# A nanobody against the UPF0102 protein IJ21_21350

An arginine on a helix, able to offer charge, hydrogen bonds and a long aliphatic stem, marked this site on the UPF0102 protein IJ21_21350 from Paenibacillaceae. Much of the remaining surface consisted of strands and loops. All structures and binding effects described here were computed, and none was measured.

Target sequence: MNNEYGRMPSALSRRHVTGRKGEQAALEHLERHGYTIIGRNWRCRSGELDLIATEGDRIVFVEVRSRRSVNRFGTPLESVDVRKQLQVRATAQVFLRARGLEHCKIRFDVIAVIIGPGGEIAELKHIEGAF

Starting nanobody: EVQLLESGGGEVQPGGSLRLSCAASGFTFSRSHMSWYRQAPGKQREWVSTIFRHGNTLYAESVKGRFTISRDNAKNTLYLQMSSLRAEDTAVYYCAKARDRNFDLFNDEEDYDYWGQGTLVTVKP

In silico complex, binder last:
């Protein structure tokens, strides 16, 4: 943290920027690979879906995980705990019902994004069928 | 100016087939998401199917397995191949062009800014 009189980015502000950069990188990755984005930050009482896309005749729900490169210690970024998996699955079912798509093939993916010191995308890993 | 012109409607026996076409002009067809909607007498217009610019497709449950949406970008034409037709498929079928936005829901009428005049499909009792 800088020792200046001026305003400093808060830790919360940096997390928001990292999350937005990660989500944008994930969106661009999907579009380059033949997916079509059909939802972003879709919310209901059950939770939020980060990205919703189509691939062929399948609807893919993508959980986006972002981390700055200095925070690589610990649990792998692509790992999603069981409670979060259940929340995402429940929220996806609400989306599917609301849009009349319960009959569609679905998949749950994770896109893990490492943000470098300069704010650039250092790594991006797309795990199809992650859960 | 954007124009969408449907054709191919008509009368058919139950279990029969029809192919609808939508001739498009006035926009870059190959970069657009396109849909078919239908409206039965006295009912609200309902989504039938979408084909996205990359060729991905989605179908309403009521038509999945019986209808096939396709596009020919060289001819600027959207198609709906309908098979195993039933009385409940009787409706006016509309071609619709999606708005040029990144985050819109694709099977909500608000996602579409241009619509054709429709073509009538009648499945006889």
């Amino acid at each position: 943290m800088n020792n200046e009189y001026g305003r400093m980015p808060s830790a919360l502000s940096r997390r928001h920027v990292t999350g937005r950069k990660g989500e944008q990188a994930a969106l661009e990755h999907l579009e380059r690979h033949g997916y079509t984005i059909i939802g972003r930050n879709w919310r209901c009482r059950s939770g939020e879906l980060d990205l919703i896309a189509t691939e062929g005749d399948r609807i893919v729900f993508v959980e986006v995980r972002s981390r700055r490169s200095v925070n690589r210690f610990g649990t792998p970024l692509e790992s999603v705990d069981v409670r979060k998996q259940l929340q995402v699955r429940a929220t996806a079912q609400v989306f599917l019902r609301a849009r009349g798509l319960e009959h569609c093939k679905i998949r749950f993916d994770v896109i893990a994004v490492i943000i470098g010191p300069g704010g650039e995308i250092a790594e991006l890993k797309h795990i199809e069928g992650a859960f | 100016e954007v124009q969408l012109l449907e054709s191919g409607g008509g009368e058919v026996q139950p279990g029969g087939s029809l192919r609808l076409s939508c001739a498009a002009s006035g926009f870059t067809f190959s970069r657009s998401h396109m849909s078919w909607y239908r409206q039965a007498p006295g009912k609200q217009r309902e989504w039938v199917s979408t084909i996205f610019r990359h060729g991905n497709t989605l179908y309403a449950e009521s038509v999945k397995g019986r209808f096939t949406i396709s596009r020919d970008n060289a001819k600027n034409t959207l198609y709906l191949q309908m098979s195993s037709l039933r009385a409940e498929d009787t409706a006016v079928y509309y071609c619709a062009k999606a708005r040029d936005r990144n985050f819109d829901l694709f099977n909500d009428e608000e996602d579409y800014d241009y619509w054709g005049q429709g073509t009538l499909v009648t499945v006889k009792p």

Residues are numbered sequentially along each chain, without an antibody scheme, and belong to the nanobody unless assigned to the target. Initially, CDR2 covered target Thr36, Ile38 and the stretch from Thr54 to Gly56, while CDR3 reached that arginine, target Arg99. Each design was made from the best one so far, called the template.

## CDR2 and the helical arginine

The first design changed threonine 57 to tyrosine in CDR2, where the threonine shared a backbone hydrogen bond with target Gly56. It was predicted to bind more tightly and became the template. Tyr57 kept the bond, and both it and Leu58 now rested against target Asp57. Broader coverage of this loop may have helped.

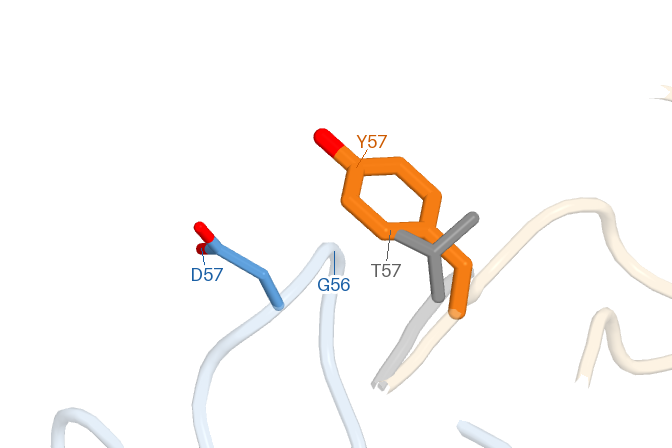
Threonine 57 to tyrosine, with the old side chain gray, the new one orange, and target Gly56 and Asp57 blue. Throughout, dashed lines are the polar contacts of just the one model drawn; the text goes by what most predictions agree on, which may be fewer bonds.

In CDR3, aspartate 104 to asparagine was paired with leucine 105 to arginine. Asp104 had grazed target Ile38 and Gly39, and Leu105 had lain against target Phe95 and Arg99. Predicted binding hardly moved, so the template stayed. Asn104 remained peripheral, while Arg105 leaned on target Arg99, where packing perhaps offset the repulsion between like charges.

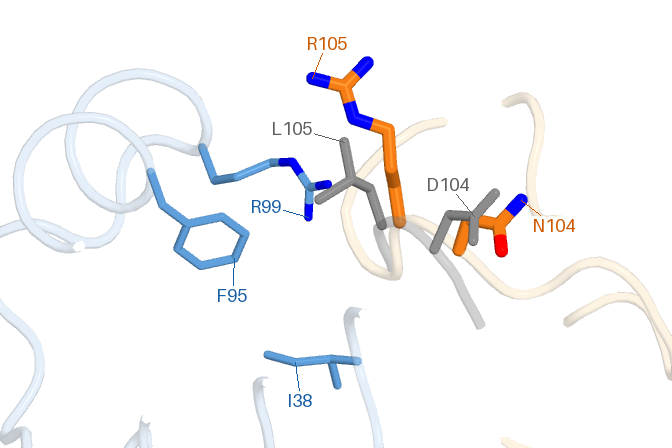
Aspartate 104 to asparagine and leucine 105 to arginine, with target Ile38, Phe95 and Arg99.

Tyrosine 57 to asparagine replaced the residue contacting target Gly56 and Asp57. The predicted effect was neutral, and tyrosine was retained. Asn57 only brushed the loop, while neighboring Asn56 lost several contacts but regained a hydrogen bond to target Thr54. The ring therefore seemed dispensable, although the contacts did not readily explain the tie.

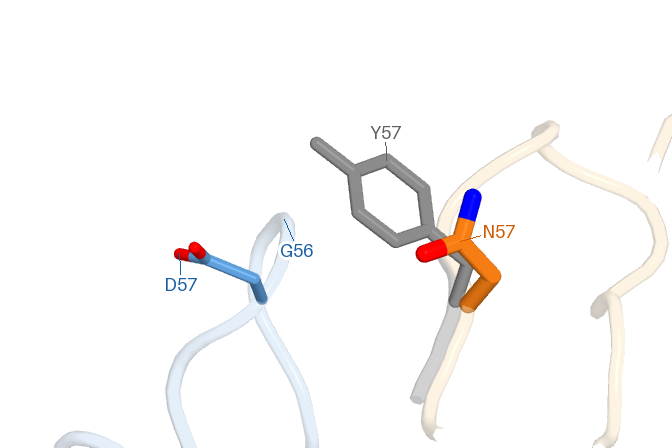
Tyrosine 57 to asparagine, beside target Gly56 and Asp57.

## The strands and their adjoining loop

Phenylalanine 52 to leucine altered the CDR2 side chain lying across target Thr36, Ile38 and Thr54. This design was a far poorer predicted binder and could not be placed reliably on the target. Leucine is also hydrophobic, so the breadth of a flat ring probably mattered for spanning these branched side chains.

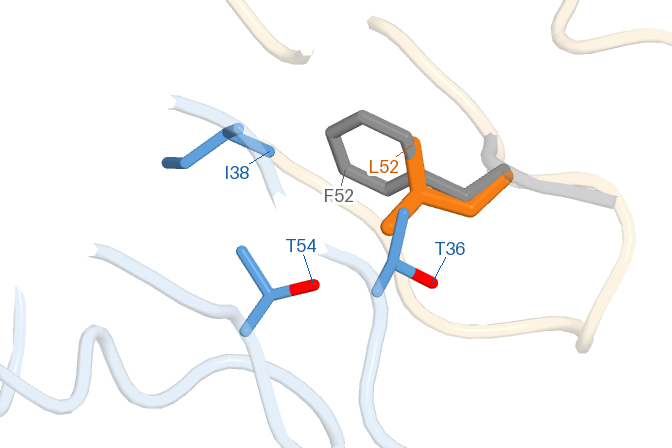
Phenylalanine 52 to leucine, overlaid on the earlier pose with target Thr36, Ile38 and Thr54.

Asparagine 56 to tyrosine was combined with tyrosine 57 to asparagine. Asn56 had hydrogen-bonded to target Thr36 and the backbone of target Gly34, Thr54 and Gly56, while Tyr57 met target Gly56 and Asp57. The predicted effect was strongly negative, and no dependable binding geometry emerged. Since Asn57 alone had been tolerated, crowding by Tyr56 was the likelier cause.

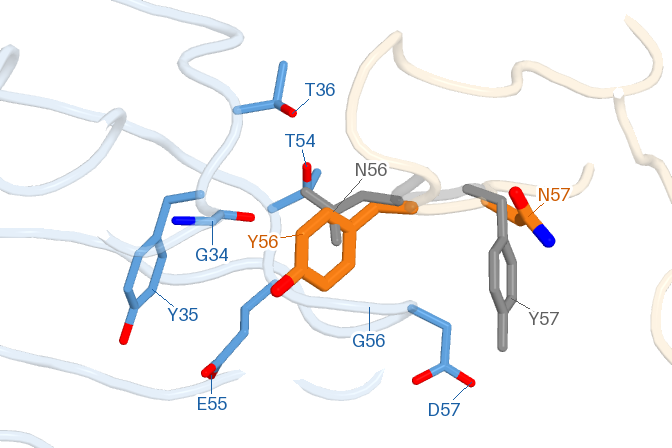
Asparagine 56 to tyrosine and tyrosine 57 to asparagine, overlaid on the earlier pose near target Gly34 to Thr36 and Thr54 to Asp57.

Asparagine 56 to serine changed the same hydrogen-bonding residue, alongside phenylalanine 103 to tyrosine in CDR3, where the ring only skimmed target Ile37, Ile38 and Gly39. The result was a better predicted binder, and both substitutions entered the template. Ser56 hydrogen-bonded to target Thr54 and stayed against the loop. Tyr103 settled against target Leu27, Ile37 and Arg40, pairing its backbone with target Gly39. This closer seating of CDR3 plausibly helped, though the design did not separate the substitutions.

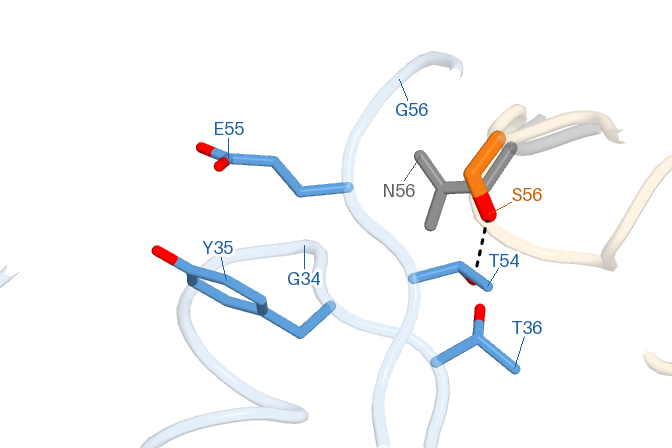
Asparagine 56 to serine, with target Thr36, Thr54, Glu55 and Gly56.

Phenylalanine 52 to glutamate came with asparagine 102 to leucine. The ring had covered target Thr36, Ile38 and Thr54, whereas Asn102 scarcely reached target Ile37. The design was predicted to bind much more weakly, and its position was uncertain. Burying a charge in place of the ring was probably costly, although Leu102 may have contributed.

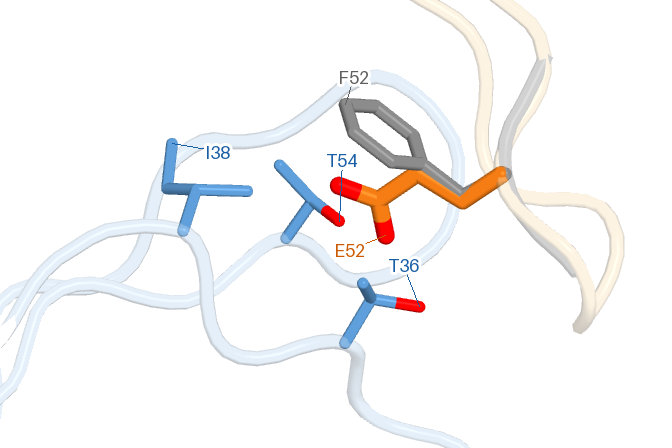
Phenylalanine 52 to glutamate, overlaid on the earlier pose with target Thr36, Ile38 and Thr54.

## CDR3 between strand and helices

Tyrosine 57 to arginine and asparagine 102 to tryptophan replaced, respectively, a contact with target Gly56 and Asp57 and a glancing one with target Ile37. Together they gave a far poorer predicted binder. Trp102 reached target Leu27, but Arg57 lost the backbone bond, and Ser56 and Leu58 no longer packed against target Thr54. Loosening CDR2 apparently outweighed the new contact.

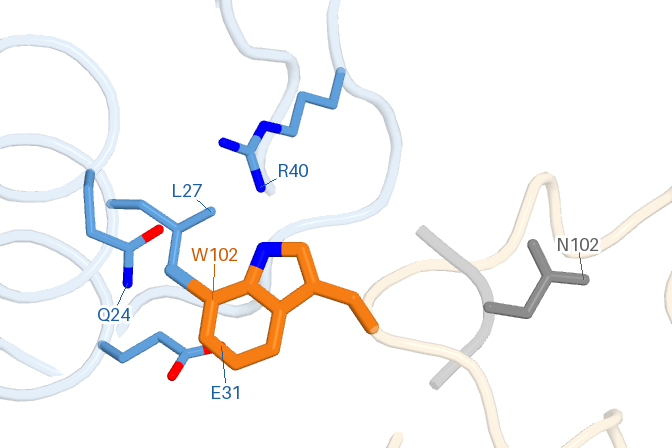
Asparagine 102 to tryptophan near target Gln24, Leu27, Glu31 and Arg40, with the old binder overlaid on the new pose.

Leucine 105 to tryptophan enlarged a side chain resting on target Phe95 and Arg99. The predicted effect was positive, and the substitution was carried forward. Trp105 lay against target Ile38 and formed a backbone hydrogen bond with it. Meanwhile, target Arg99 gained packing from Phe106 and a salt bridge from Asp108. The large ring seemed to rearrange CDR3 so that it engaged both strand and helix.

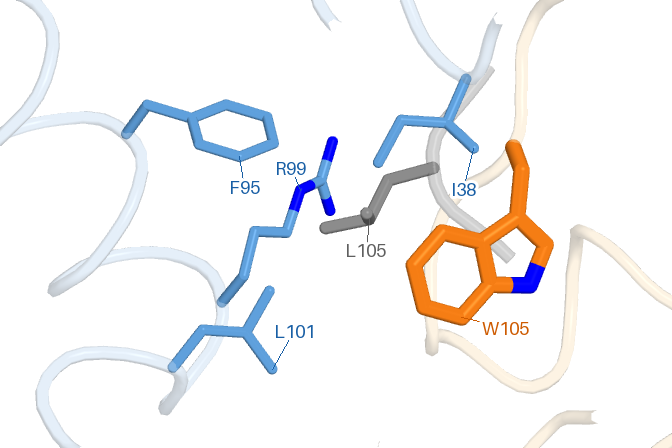
Leucine 105 to tryptophan, with target Ile38, Phe95, Arg99 and Leu101.

## Around the target's threonines

Phenylalanine 52 to asparagine put a small amide where the ring had met target Thr36, Ile38 and Thr54. Much weaker binding was predicted, with no credible placement. As with leucine and glutamate, losing the aromatic surface was the likely problem.

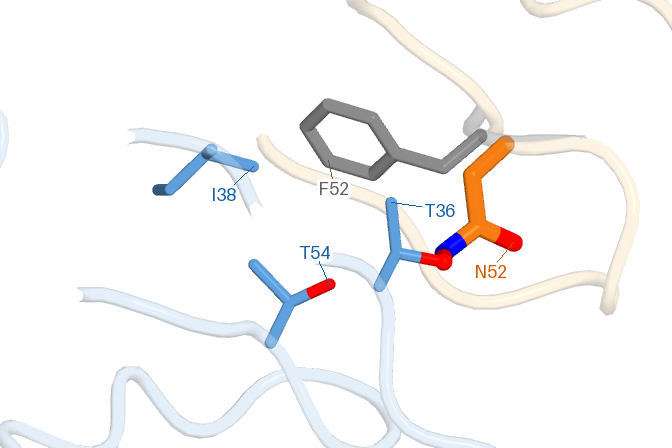
Phenylalanine 52 to asparagine, with target Thr36, Ile38 and Thr54.

Histidine 54 to glutamine exchanged a CDR2 residue hydrogen-bonded to target Thr36. The design was predicted to bind about as tightly as the template, which was kept. Gln54 touched target Gly34 and bonded to the backbone of target Tyr35, suggesting an even trade of polar contacts.

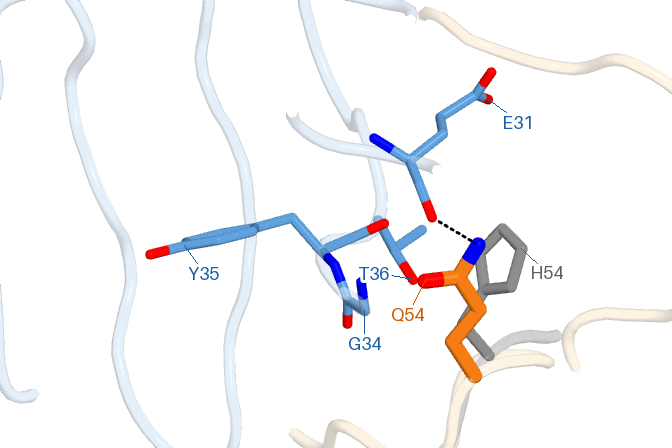
Histidine 54 to glutamine, with target Glu31, Gly34, Tyr35 and Thr36.

Serine 56 to leucine replaced the residue bonded to target Thr54 and tucked against target Glu55 and Gly56. The predicted effect was large and negative, leaving no trustworthy model of the complex. Leucine lacks a hydrogen-bonding side chain and was probably too bulky for this polar niche.

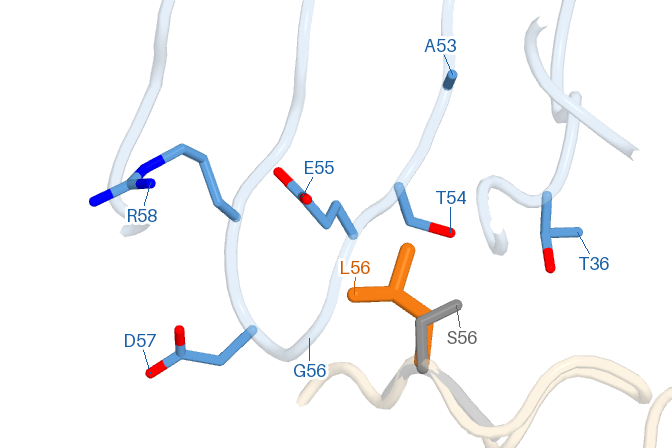
Serine 56 to leucine, overlaid on the earlier pose with target Thr36 and Ala53 to Arg58.

## Across the CDR3 and CDR2 footprints

Aspartate 104 to serine accompanied asparagine 107 to aspartate. Asp104 had lightly touched target Ile38, Gly39 and Arg40, and Asn107 had bonded to the backbone of target Arg99. The pair made a much poorer predicted binder. Ser104 gained a backbone bond with target Ile37, and Asp107 a salt bridge with target Arg99, but Tyr103 and Trp105 lost their backbone bonds to the strand. The existing pairing was apparently worth more than its replacements.

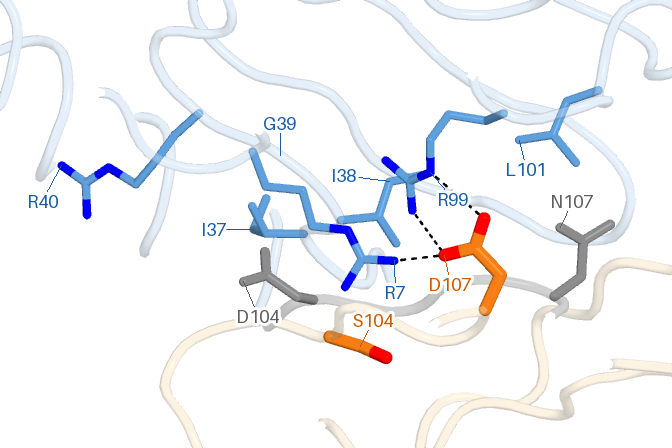
Aspartate 104 to serine and asparagine 107 to aspartate, with target Ile37 to Arg40 and Arg99.

Leucine 58 to aspartate changed the CDR2 side chain nestled against target Thr54 and Ile59. This design was predicted to bind far more weakly and found no convincing orientation. A short, charged group presumably suited this partly nonpolar patch poorly.

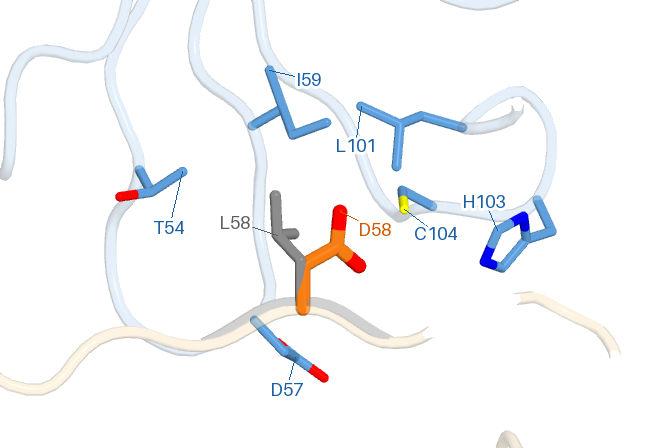
Leucine 58 to aspartate, overlaid on the earlier pose with target Thr54, Asp57 and Ile59.

Serine 56 to proline revisited the contact with target Thr54, Glu55 and Gly56. A strongly negative effect was predicted. Pro56 retained only the packing against target Gly56, which Tyr57 lost. The missing hydroxyl and constrained backbone may both have spoiled the fit.

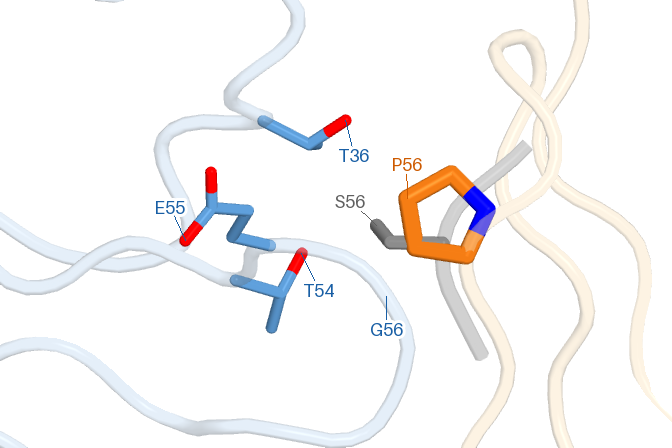
Serine 56 to proline, with target Thr36, Thr54, Glu55 and Gly56.

Tyrosine 103 to phenylalanine removed the hydroxyl from a residue that contacted target Leu27, Glu31, Ile37 and Arg40 and paired with the backbone of target Gly39. The reversion was predicted to bind more weakly. Phe103 merely grazed target Ile37 and Ile38, without the backbone bond. This isolated a benefit of tyrosine, whose polar tip may have helped seat the ring among charged neighbors.

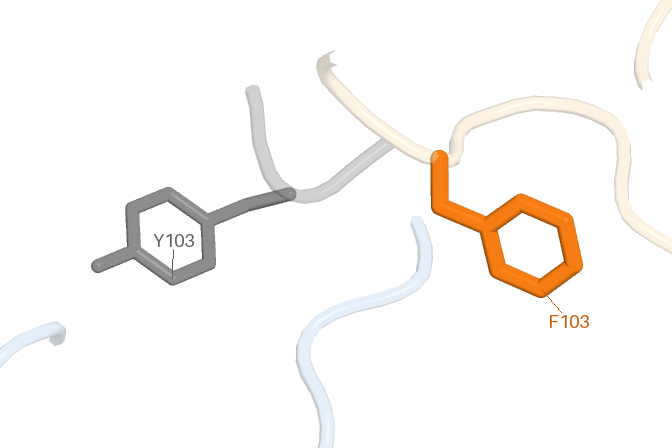
Tyrosine 103 to phenylalanine, with the old binder overlaid on the new pose.

Histidine 54 to arginine was joined by tyrosine 57 to arginine. His54 had bonded to target Thr36, and Tyr57 had rested on target Gly56 and Asp57. The design was a poorer predicted binder. Arg54 made only marginal contact, Arg57 kept just the backbone bond, and Ser56 and Leu58 lost packing against target Thr54. Both designs containing Arg57 showed that loss, implicating it without isolating it.

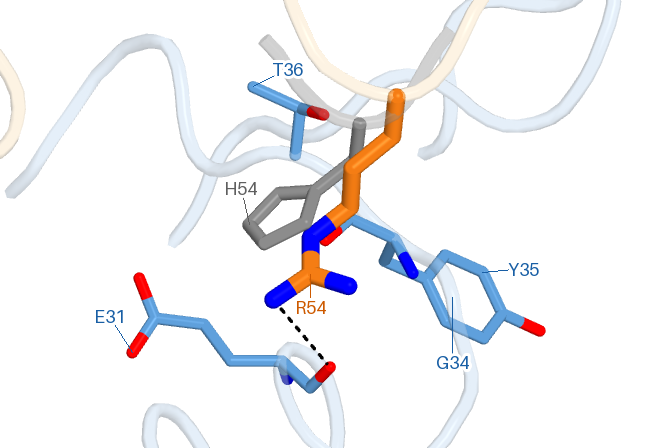
Histidine 54 to arginine, with target Glu31, Gly34, Tyr35 and Thr36.

Histidine 33 to phenylalanine in CDR1 was tried with serine 56 to leucine. His33 had hardly reached target Thr36, while Ser56 bonded to target Thr54. Predicted binding was far weaker, with no reliable arrangement of the partners. Leu56 alone had done the same, so the effect of Phe33 remained unknown.

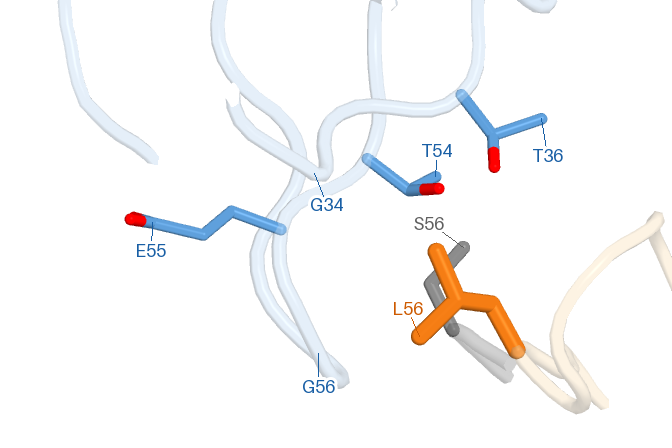
Serine 56 to leucine, with target Gly34, Thr36, Thr54, Glu55 and Gly56.

## The whole interface

The best design combined asparagine 56 to serine, threonine 57 to tyrosine, phenylalanine 103 to tyrosine and leucine 105 to tryptophan. It was predicted to bind far more tightly than the starting nanobody, through a confidently modelled interface.

Final nanobody: EVQLLESGGGEVQPGGSLRLSCAASGFTFSRSHMSWYRQAPGKQREWVSTIFRHGSYLYAESVKGRFTISRDNAKNTLYLQMSSLRAEDTAVYYCAKARDRNYDWFNDEEDYDYWGQGTLVTVKP

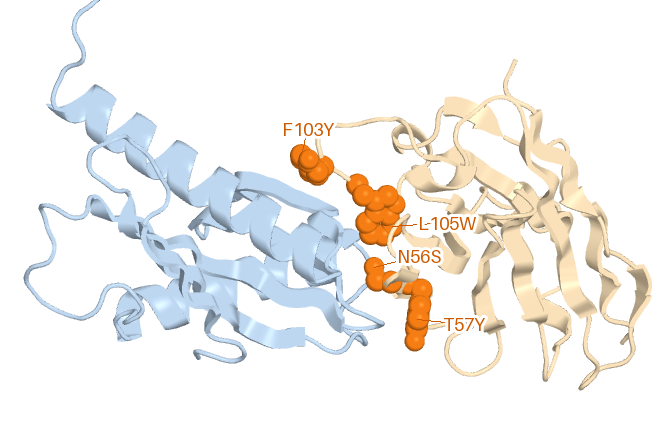
The final complex, with the target pale blue, the binder pale orange and the substituted side chains as orange spheres.

In CDR2, the predictions favored an aromatic ring at 52 over target Thr36, Ile38 and Thr54, a small polar residue at 56, and a hydrophobic one at 58 beside target Ile59. Position 57 accepted tyrosine or asparagine, and 54 histidine or glutamine. In CDR3, they favored Tyr103 and Trp105, with backbones paired to target Gly39 and Ile38, leaving Phe106, Asn107 and Asp108 to engage target Arg99. The salt bridge from Arg53 to target Glu31 and the contacts of Trp47, Tyr59 and Glu61 with target Leu101 or His103 went untested.

The predictions disfavored removing the ring at 52, bulk or proline at 56, aspartate at 58 and, less certainly, arginine at 57. They also weighed against new contacts, even a salt bridge, gained at the expense of CDR2 packing or CDR3 backbone pairing.